The target was a RusA family crossover junction endodeoxyribonuclease from Mesorhizobium.

Target sequence: MEFVLPYKTPPCPRPRVTRWGTFYPKPYTIWKKQAEADIRKLVTTQYAGRVSVFIEYVEAPPKSDSKKRRQARMQSGWPRGDIDNLGKAVLDAMTGAGVWLDDSQVVRIVAEKRYGEGDMTRVRVEPA

Starting minibinder sequence: GEDVFLDVGGYDFELFLDEENGERMLKELEEDIENVDDEEDREFLKEFYRVLRKEFEKFLKSQ

This is the structural model for those sequences.
Amino acid sequence: MEFVLPYKTPPCPRPRVTRWGTFYPKPYTIWKKQAEADIRKLVTTQYAGRVSVFIEYVEAPPKSDSKKRRQARMQSGWPRGDIDNLGKAVLDAMTGAGVWLDDSQVVRIVAEKRYGEGDMTRVRVEPA
Amino acid sequence: GEDVFLDVGGYDFELFLDEENGERMLKELEEDIENVDDEEDREFLKEFYRVLRKEFEKFLKSQ
């Protein structure tokens, strides 16, 4: 199964943990609710067993960049979000969307990030 | 009860609110506000209390 989210994925932020539960920064929860809804529309498969997850994260350079700076980022730059936190955010949204019962079912994750022409996150899931 | 979303100092908390857990959480927050050492944590808990109390009063009126 494969889907694409045509917007930026924020890296999973450091939450605030309390004895009543966990608080997440509002920008993350806003993104997560949208991502969950979009994944539910795009994905009809639910996985009961082991899975491998493959993530391609692409971010457009800032709109404020000059053409020269944009080209330099495309050639040798990288998106700032830590790759493990980007992966964590994607898995969180997939769990919330019901792609699996628990993300502990994920036995392999391969994630890549780069600059590109537009913001997108491509996700492919396979039985493992 | 009912699902509520609390905005506390720029953080979101999702809660299924009912009469029992609302009363319990407010009491626990009063205790923790007095006992926590860190000033930033205390100010966060005070804001949590303020927001939760407001939502709980609204919930009780809707019963």
């Amino acid at each position: 199964m494969e889907f694409v989210l045509p917007y930026k994925t924020p890296p999973c932020p450091r939450p605030r943990v309390t004895r009543w539960g966990t608080f997440y920064p509002k920008p993350y929860t806003i993104w997560k609710k949208q991502a969950e809804a979009d994944i539910r529309k795009l994905v009809t498969t639910q996985y009961a067993g082991r899975v491998s997850v493959f993530i391609e994260y692409v971010e457009a350079p800032p709109k404020s960049d000059s053409k020269k700076r944009r080209q330099a980022r495309m050639q040798s730059g990288w998106p700032r979000g830590d790759i493990d936190n980007l992966g964590k955010a994607v898995l969180d949204a997939m769990t919330g969307a019901g792609v699996w019962l628990d993300d502990s079912q994920v036995v392999r994750i391969v994630a890549e990030k780069r600059y590109g022409e537009g913001d997108m996150t491509r996700v492919r899931v396979e039985p493992a | 009860g009912e699902d509520v979303f609390l905005d506390v100092g720029g953080y979101d908390f999702e809660l299924f609110l009912d009469e029992e857990n609302g009363e319990r959480m407010l009491k626990e927050l009063e205790e923790d506000i007095e006992n926590v050492d860190d000033e930033e944590d205390r100010e966060f808990l005070k804001e949590f209390y303020r927001v939760l109390r407001k939502e709980f009063e609204k919930f009780l009126k809707s019963q």

All structures and outcomes described here were computed predictions, and none was measured.

## Variant 1: p.Phe48Gln

The effect of p.Phe48Gln on predicted binding was a reduction, judged against the starting design, which remained the reference (the best design so far). Phe48, in the binder's second helix, had rested against target Trp20 and Phe23. The variant could not be placed reliably, perhaps because a polar amide was a poor partner for those rings.

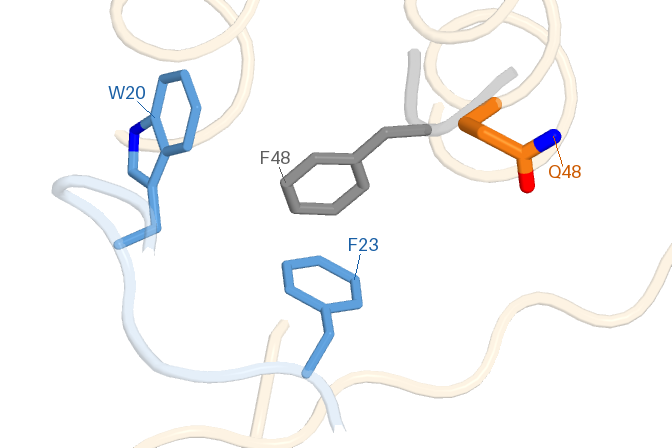
Close-up of p.Phe48Gln on the reference pose, with the old side chain gray, the new one orange, and target Trp20 and Phe23 blue. Throughout, dashed lines are the polar contacts of just the one model drawn; a bond that most other predictions lack is treated as absent in the text.

## Variant 2: p.Phe13Arg

With p.Phe13Arg, predicted affinity worsened. Phe13, on the binder's second strand, had touched target Trp20, Gly21 and Phe23. Arginine probably brought an unwelcome charge to this nonpolar patch, although its position was uncertain.

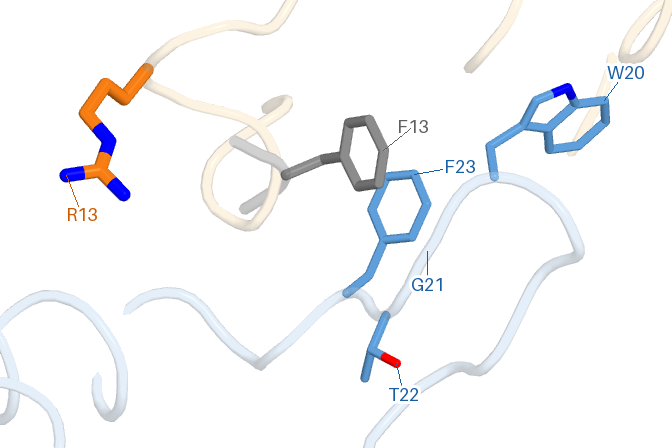
p.Phe13Arg on the reference pose, with target Trp20, Gly21, Thr22 and Phe23.

## Variant 3: p.Tyr11Pro

For p.Tyr11Pro, the computed binding verdict was unfavorable. Tyr11, also on the binder's second strand, had lain against target Arg16, Phe23, Tyr24 and Pro25. No dependable complex emerged. Proline removed the broad aromatic surface and may also have distorted the strand.

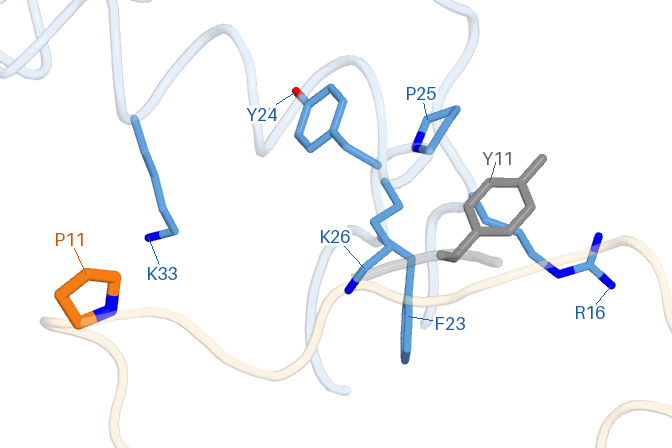
p.Tyr11Pro on the reference pose, with target residues including Arg16, Phe23, Tyr24 and Pro25.

## Variant 4: p.Glu28Trp

The substitution p.Glu28Trp reduced predicted binding relative to the reference. Glu28, in the binder's first helix, had contacted target Arg19 and Trp20, with a backbone hydrogen bond to the former and a further hydrogen bond to the latter. Bulky tryptophan lacked glutamate's acceptor oxygens, a plausible cost, though the new arrangement was unresolved.

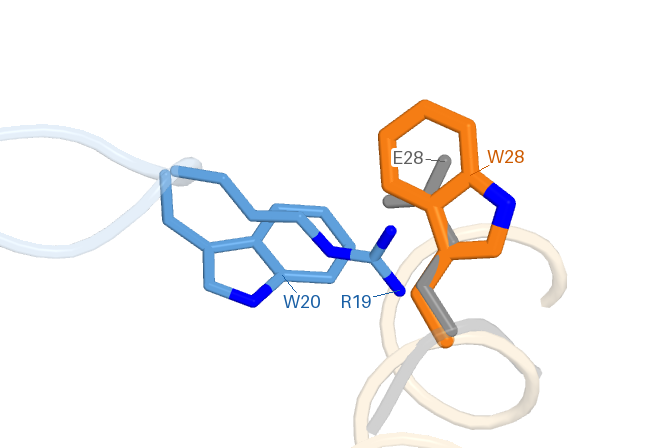
p.Glu28Trp beside target Arg19 and Trp20.

## Variant 5: p.Glu28Lys

After p.Glu28Lys, modelled affinity fell. No trustworthy pose was found, but lysine's side chain could not accept a hydrogen bond from target Trp20, and its charge may have repelled target Arg19.

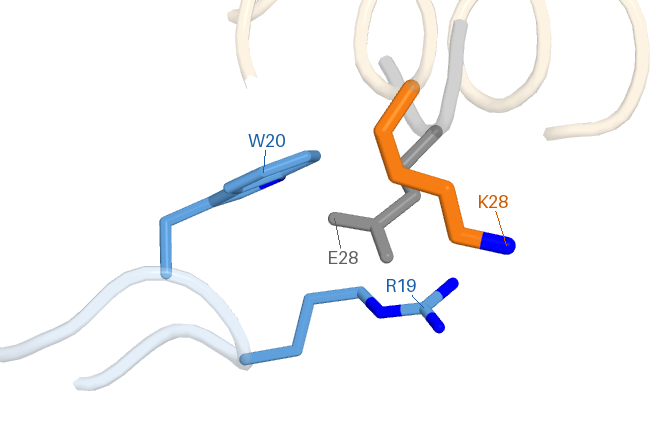
p.Glu28Lys beside target Arg19 and Trp20.

## Variant 6: p.Phe48Lys

The predicted verdict on p.Phe48Lys was unfavorable. Like glutamine, lysine left the binder's placement in doubt. Both results suggested that target Trp20 and Phe23 preferred a nonpolar ring here to a flexible chain with a polar tip.

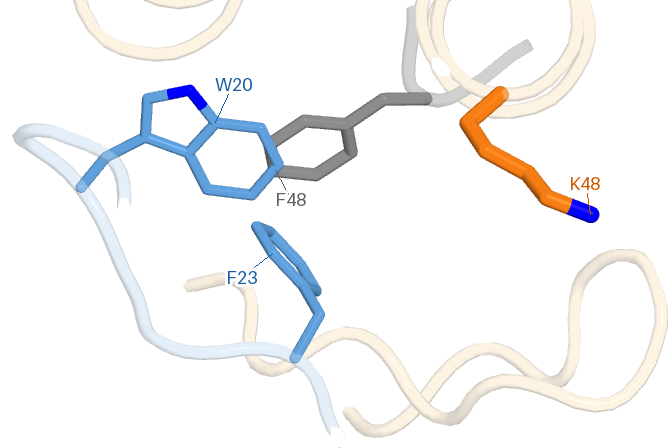
p.Phe48Lys beside target Trp20 and Phe23.

## Variant 7: p.Met25Val

The effect of p.Met25Val on computed binding was an improvement, and this variant became the reference. From the binder's first helix, valine touched target Trp20 as methionine had. Elsewhere, binder Phe13 gained contact with target Thr22, and binder Leu45 with target Trp20. The shorter side chain may have let its neighbors settle closer in this sequence.

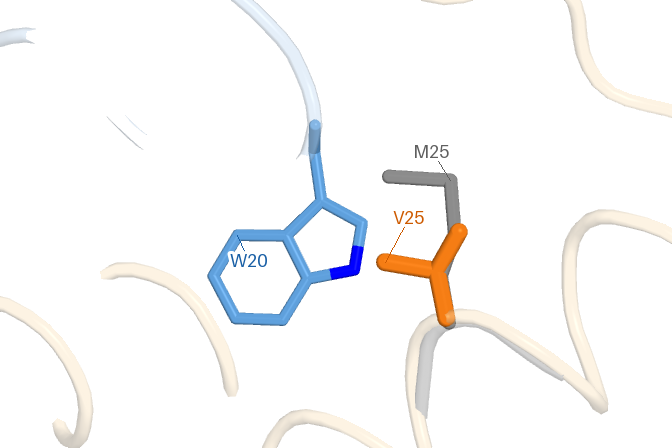
p.Met25Val beside target Trp20.

## Variant 8: p.Asp12Ile

With p.Asp12Ile, predicted affinity worsened greatly. Asp12, on the binder's second strand, had made a backbone-to-backbone hydrogen bond with target Tyr24. It had also lain against target Lys26 and Thr29, forming a salt bridge and a hydrogen bond, respectively. Isoleucine's side chain could form neither, which may have mattered in this background, where no convincing complex was obtained.

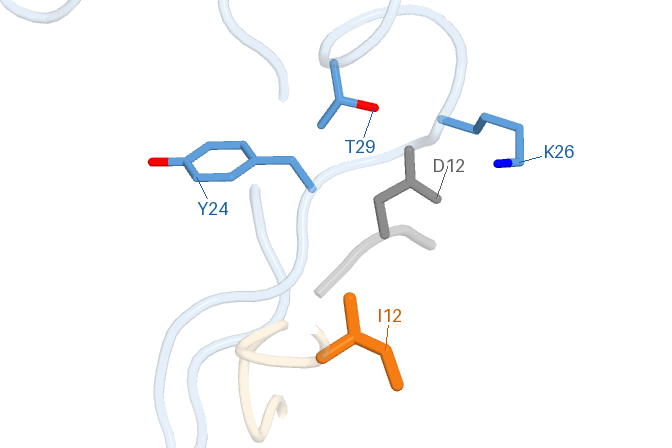
p.Asp12Ile on the reference pose, with target Tyr24, Lys26 and Thr29.

## Variant 9: p.Glu28Leu

For p.Glu28Leu, the modelled binding verdict was strongly unfavorable. The pose was again uncertain. Aromatic, positive and aliphatic replacements had now all fared worse, suggesting that glutamate's hydrogen bond to target Trp20, or its charge near target Arg19, was valuable.

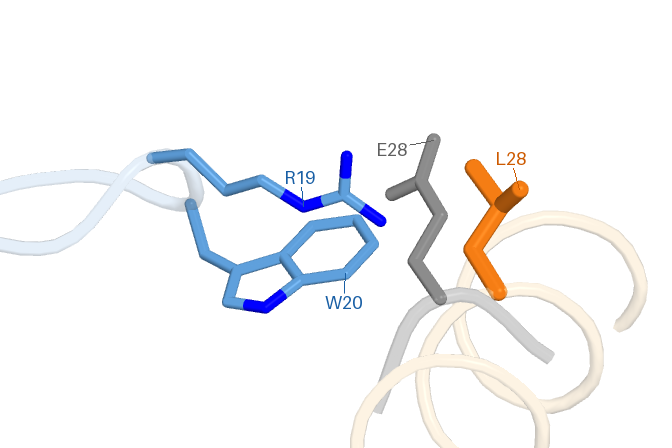
p.Glu28Leu beside target Arg19 and Trp20.

## Variant 10: p.Tyr11Glu + p.Val25Met

The effect of p.Tyr11Glu + p.Val25Met on predicted binding was a large reduction. Glutamate replaced the ring that had met target Arg16 and Phe23 through Pro25, while methionine returned to the position facing target Trp20. Losing the ring was a plausible cause, but the new contacts were unclear and the two effects were not separated.

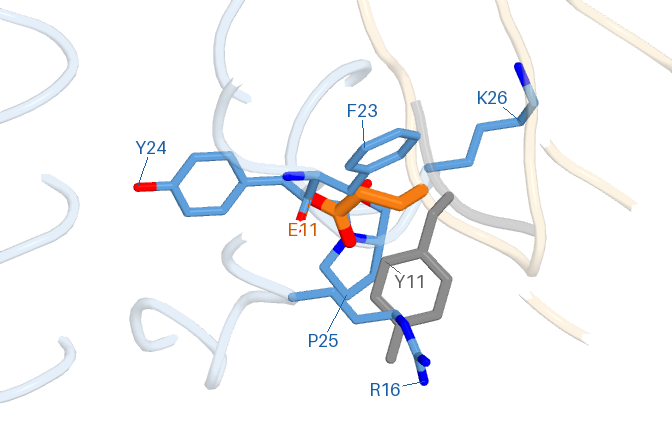
p.Tyr11Glu on the reference pose, with target Arg16 and Phe23 through Lys26.

## Variant 11: p.Tyr11Pro + p.Phe48Arg

After p.Tyr11Pro + p.Phe48Arg, computed affinity dropped sharply. Both substitutions removed aromatic partners of target Phe23, and the binder found no well-defined position. Proline had already been unfavorable alone, and arginine resembled the earlier polar replacements of binder Phe48, so both may have contributed.

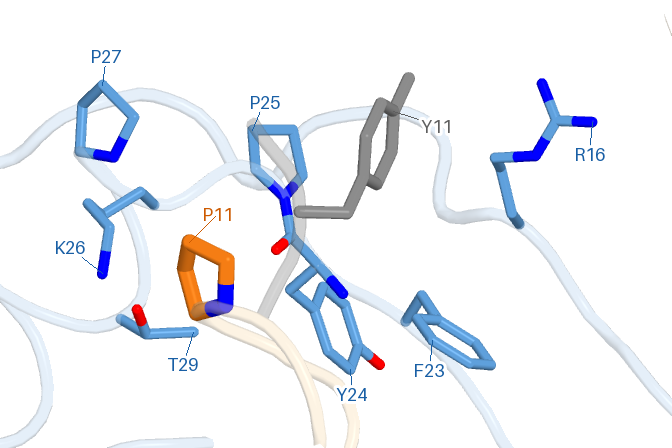
p.Tyr11Pro on the reference pose, with target residues including Arg16, Phe23, Tyr24 and Pro25.

## Variant 12: p.Phe13Leu

The predicted binding verdict on p.Phe13Leu was favorable, and Leu13 joined Val25 in the reference. Leucine kept the contacts with target Gly21, Thr22 and Phe23 but no longer reached Trp20. Taken with the arginine result, this suggested that the position suited a hydrophobic side chain without needing a ring. The contacts alone did not explain the gain.

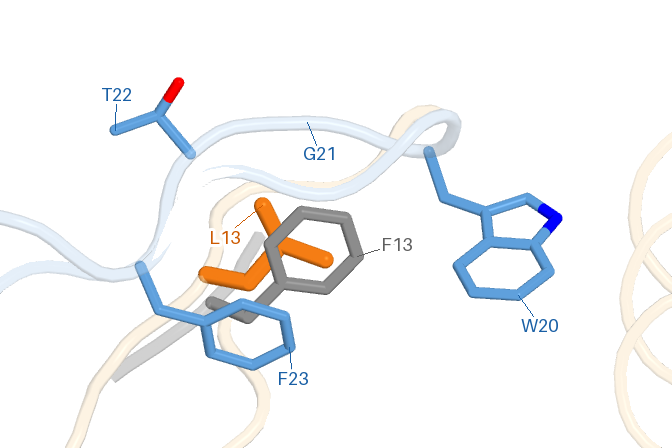
p.Phe13Leu beside target Trp20, Gly21, Thr22 and Phe23.

## Variant 13: p.Val8Met + p.Leu29Phe

Against the new reference, p.Val8Met + p.Leu29Phe greatly reduced modelled binding. Val8, on the binder's first strand, had touched target Phe23, and Leu29, in its first helix, had touched target Trp20. Either larger replacement might have crowded these rings, but there was no reliable structure to confirm it.

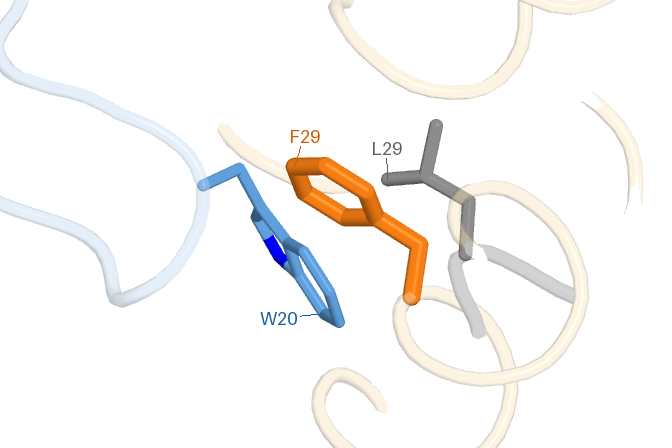
p.Leu29Phe beside target Trp20.

## Variant 14: p.Asp12Ile

When p.Asp12Ile was made in the reference carrying Leu13 and Val25, predicted affinity worsened greatly. The complex was as uncertain as in variant 8. Binder Leu13 apparently did not compensate for losing aspartate's polar links to target Lys26 and Thr29.

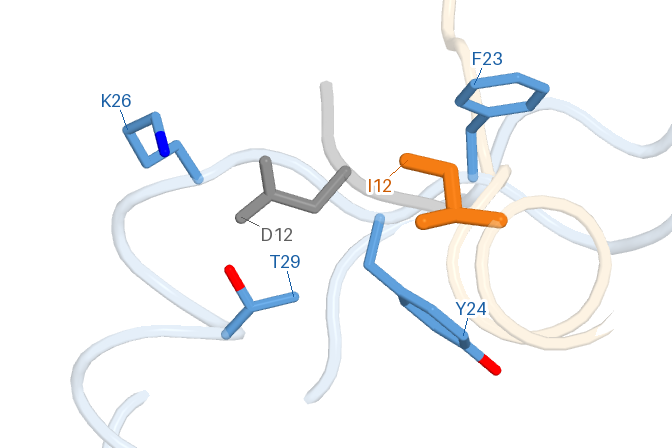
p.Asp12Ile on the reference pose, with target Phe23, Tyr24, Lys26 and Thr29.

## Variant 15: p.Asp7Leu

For p.Asp7Leu, the computed binding verdict was strongly unfavorable. Asp7, on the binder's first strand, had both touched target Lys26 and formed a salt bridge with it. Leucine kept the contact but lost the charge pairing, which suggested that the negative charge was what counted here.

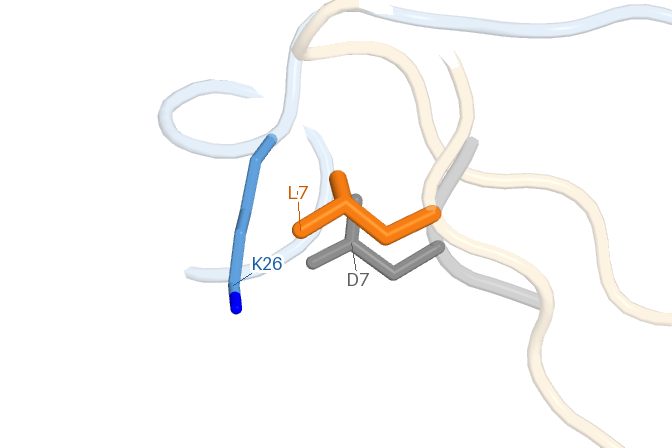
p.Asp7Leu beside target Lys26.

## Variant 16: p.Tyr11Ile + p.Asp12Pro

The effect of p.Tyr11Ile + p.Asp12Pro on expected binding was a large reduction. Isoleucine lacked tyrosine's flat face, and proline lacked the amide hydrogen used in strand pairing, so it may have broken the backbone link to target Tyr24. With both changed together and no credible pose, neither could be singled out.

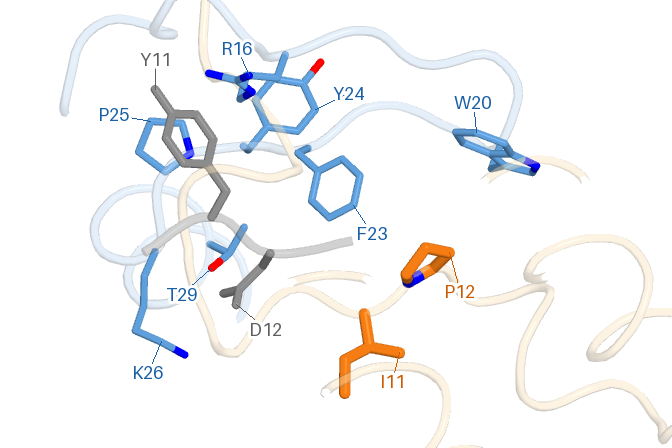
p.Tyr11Ile + p.Asp12Pro on the reference pose, with target residues including Arg16, Phe23, Tyr24 and Lys26.

## Variant 17: p.Asp32Ile + p.Leu45Ile

With p.Asp32Ile + p.Leu45Ile, predicted affinity fell steeply. In the binder's first helix, Ile32 still touched target Trp20 but lost aspartate's salt bridge to target Arg19. In the second, Ile45 only grazed the Trp20 ring that leucine had rested against.

Binder Glu28 exchanged its backbone hydrogen bond to target Arg19 for a salt bridge, and binder Phe5 gained contact with target Thr29. These gains apparently fell short of the losses, for which either substitution could have been responsible.

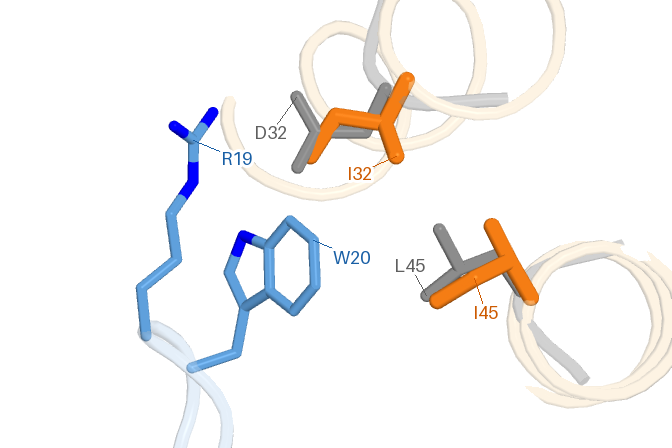
p.Asp32Ile + p.Leu45Ile beside target Arg19 and Trp20.

## Variant 18: p.Asp12Ile + p.Val25Met

For p.Asp12Ile + p.Val25Met, the predicted binding verdict was strongly favorable, and both substitutions entered the reference. Binder Ile12 kept the backbone hydrogen bond to target Tyr24 and lay against target Lys26 and Thr29 without aspartate's polar links. Binder Met25, like valine, touched target Trp20. Binder Glu14 gained a salt bridge to target Lys33, while binder Glu28 lost its backbone hydrogen bond to target Arg19.

This sequence differed from the much poorer variant 14 only at position 25, yet valine there had outperformed methionine in variant 7. The value of one residue thus appeared to depend on the others, through a coupling that the contacts did not explain.

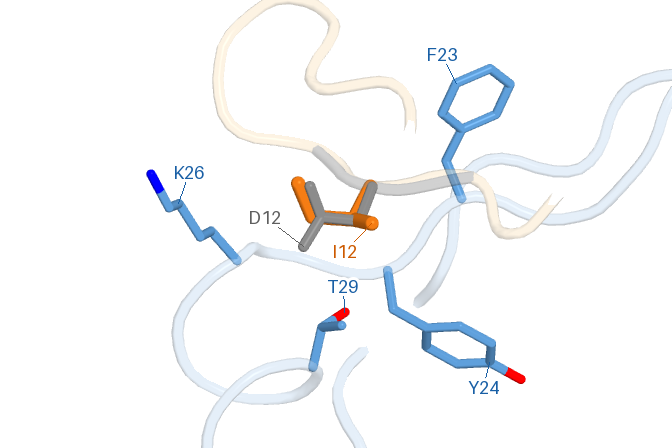
p.Asp12Ile beside target Phe23, Tyr24, Lys26 and Thr29.

## The final design and the target's preferences

Variant 18 was the best overall, with a confidently modelled interface and far better predicted binding than the start. Its net changes were p.Asp12Ile + p.Phe13Leu.

Final sequence: GEDVFLDVGGYILELFLDEENGERMLKELEEDIENVDDEEDREFLKEFYRVLRKEFEKFLKSQ

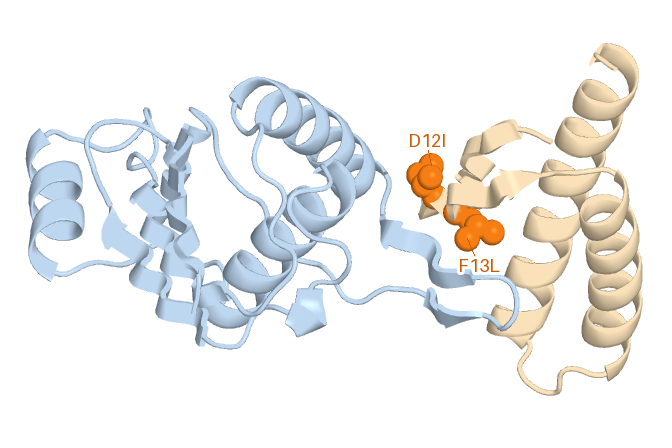
The whole final complex, with the target pale blue, the binder pale orange, and side chains that differ from the start as orange spheres.

The predictions favored a largely hydrophobic surface around target Trp20 and Phe23. The binder supplied aromatic Tyr11, Phe44 and Phe48, together with aliphatic Val8, Leu13, Met25, Leu29 and Leu45. Alongside, binder Gly10 and Ile12 paired their backbones with target Lys26 and Tyr24, respectively.

Around this center, the predictions favored acidic side chains. Binder Asp7, Glu14, Asp32 and Asp41 met target Lys26, Lys33, Arg19 and Arg16, respectively, and binder Glu28 hydrogen-bonded to target Trp20. Of these, only Asp7 and Glu28 were tested individually.

The binder changes to avoid, according to the predictions, were polar or charged residues at 13 and 48, proline in the second strand, and loss of the ring at 11 or the acids at 7 and 28. Enlarging 8 and 29, or placing isoleucine at 32 and 45, was disfavored too, though each pair was only tested together. Isoleucine at 12 was disfavored with valine at 25 and favored in the design carrying Leu13 and Met25.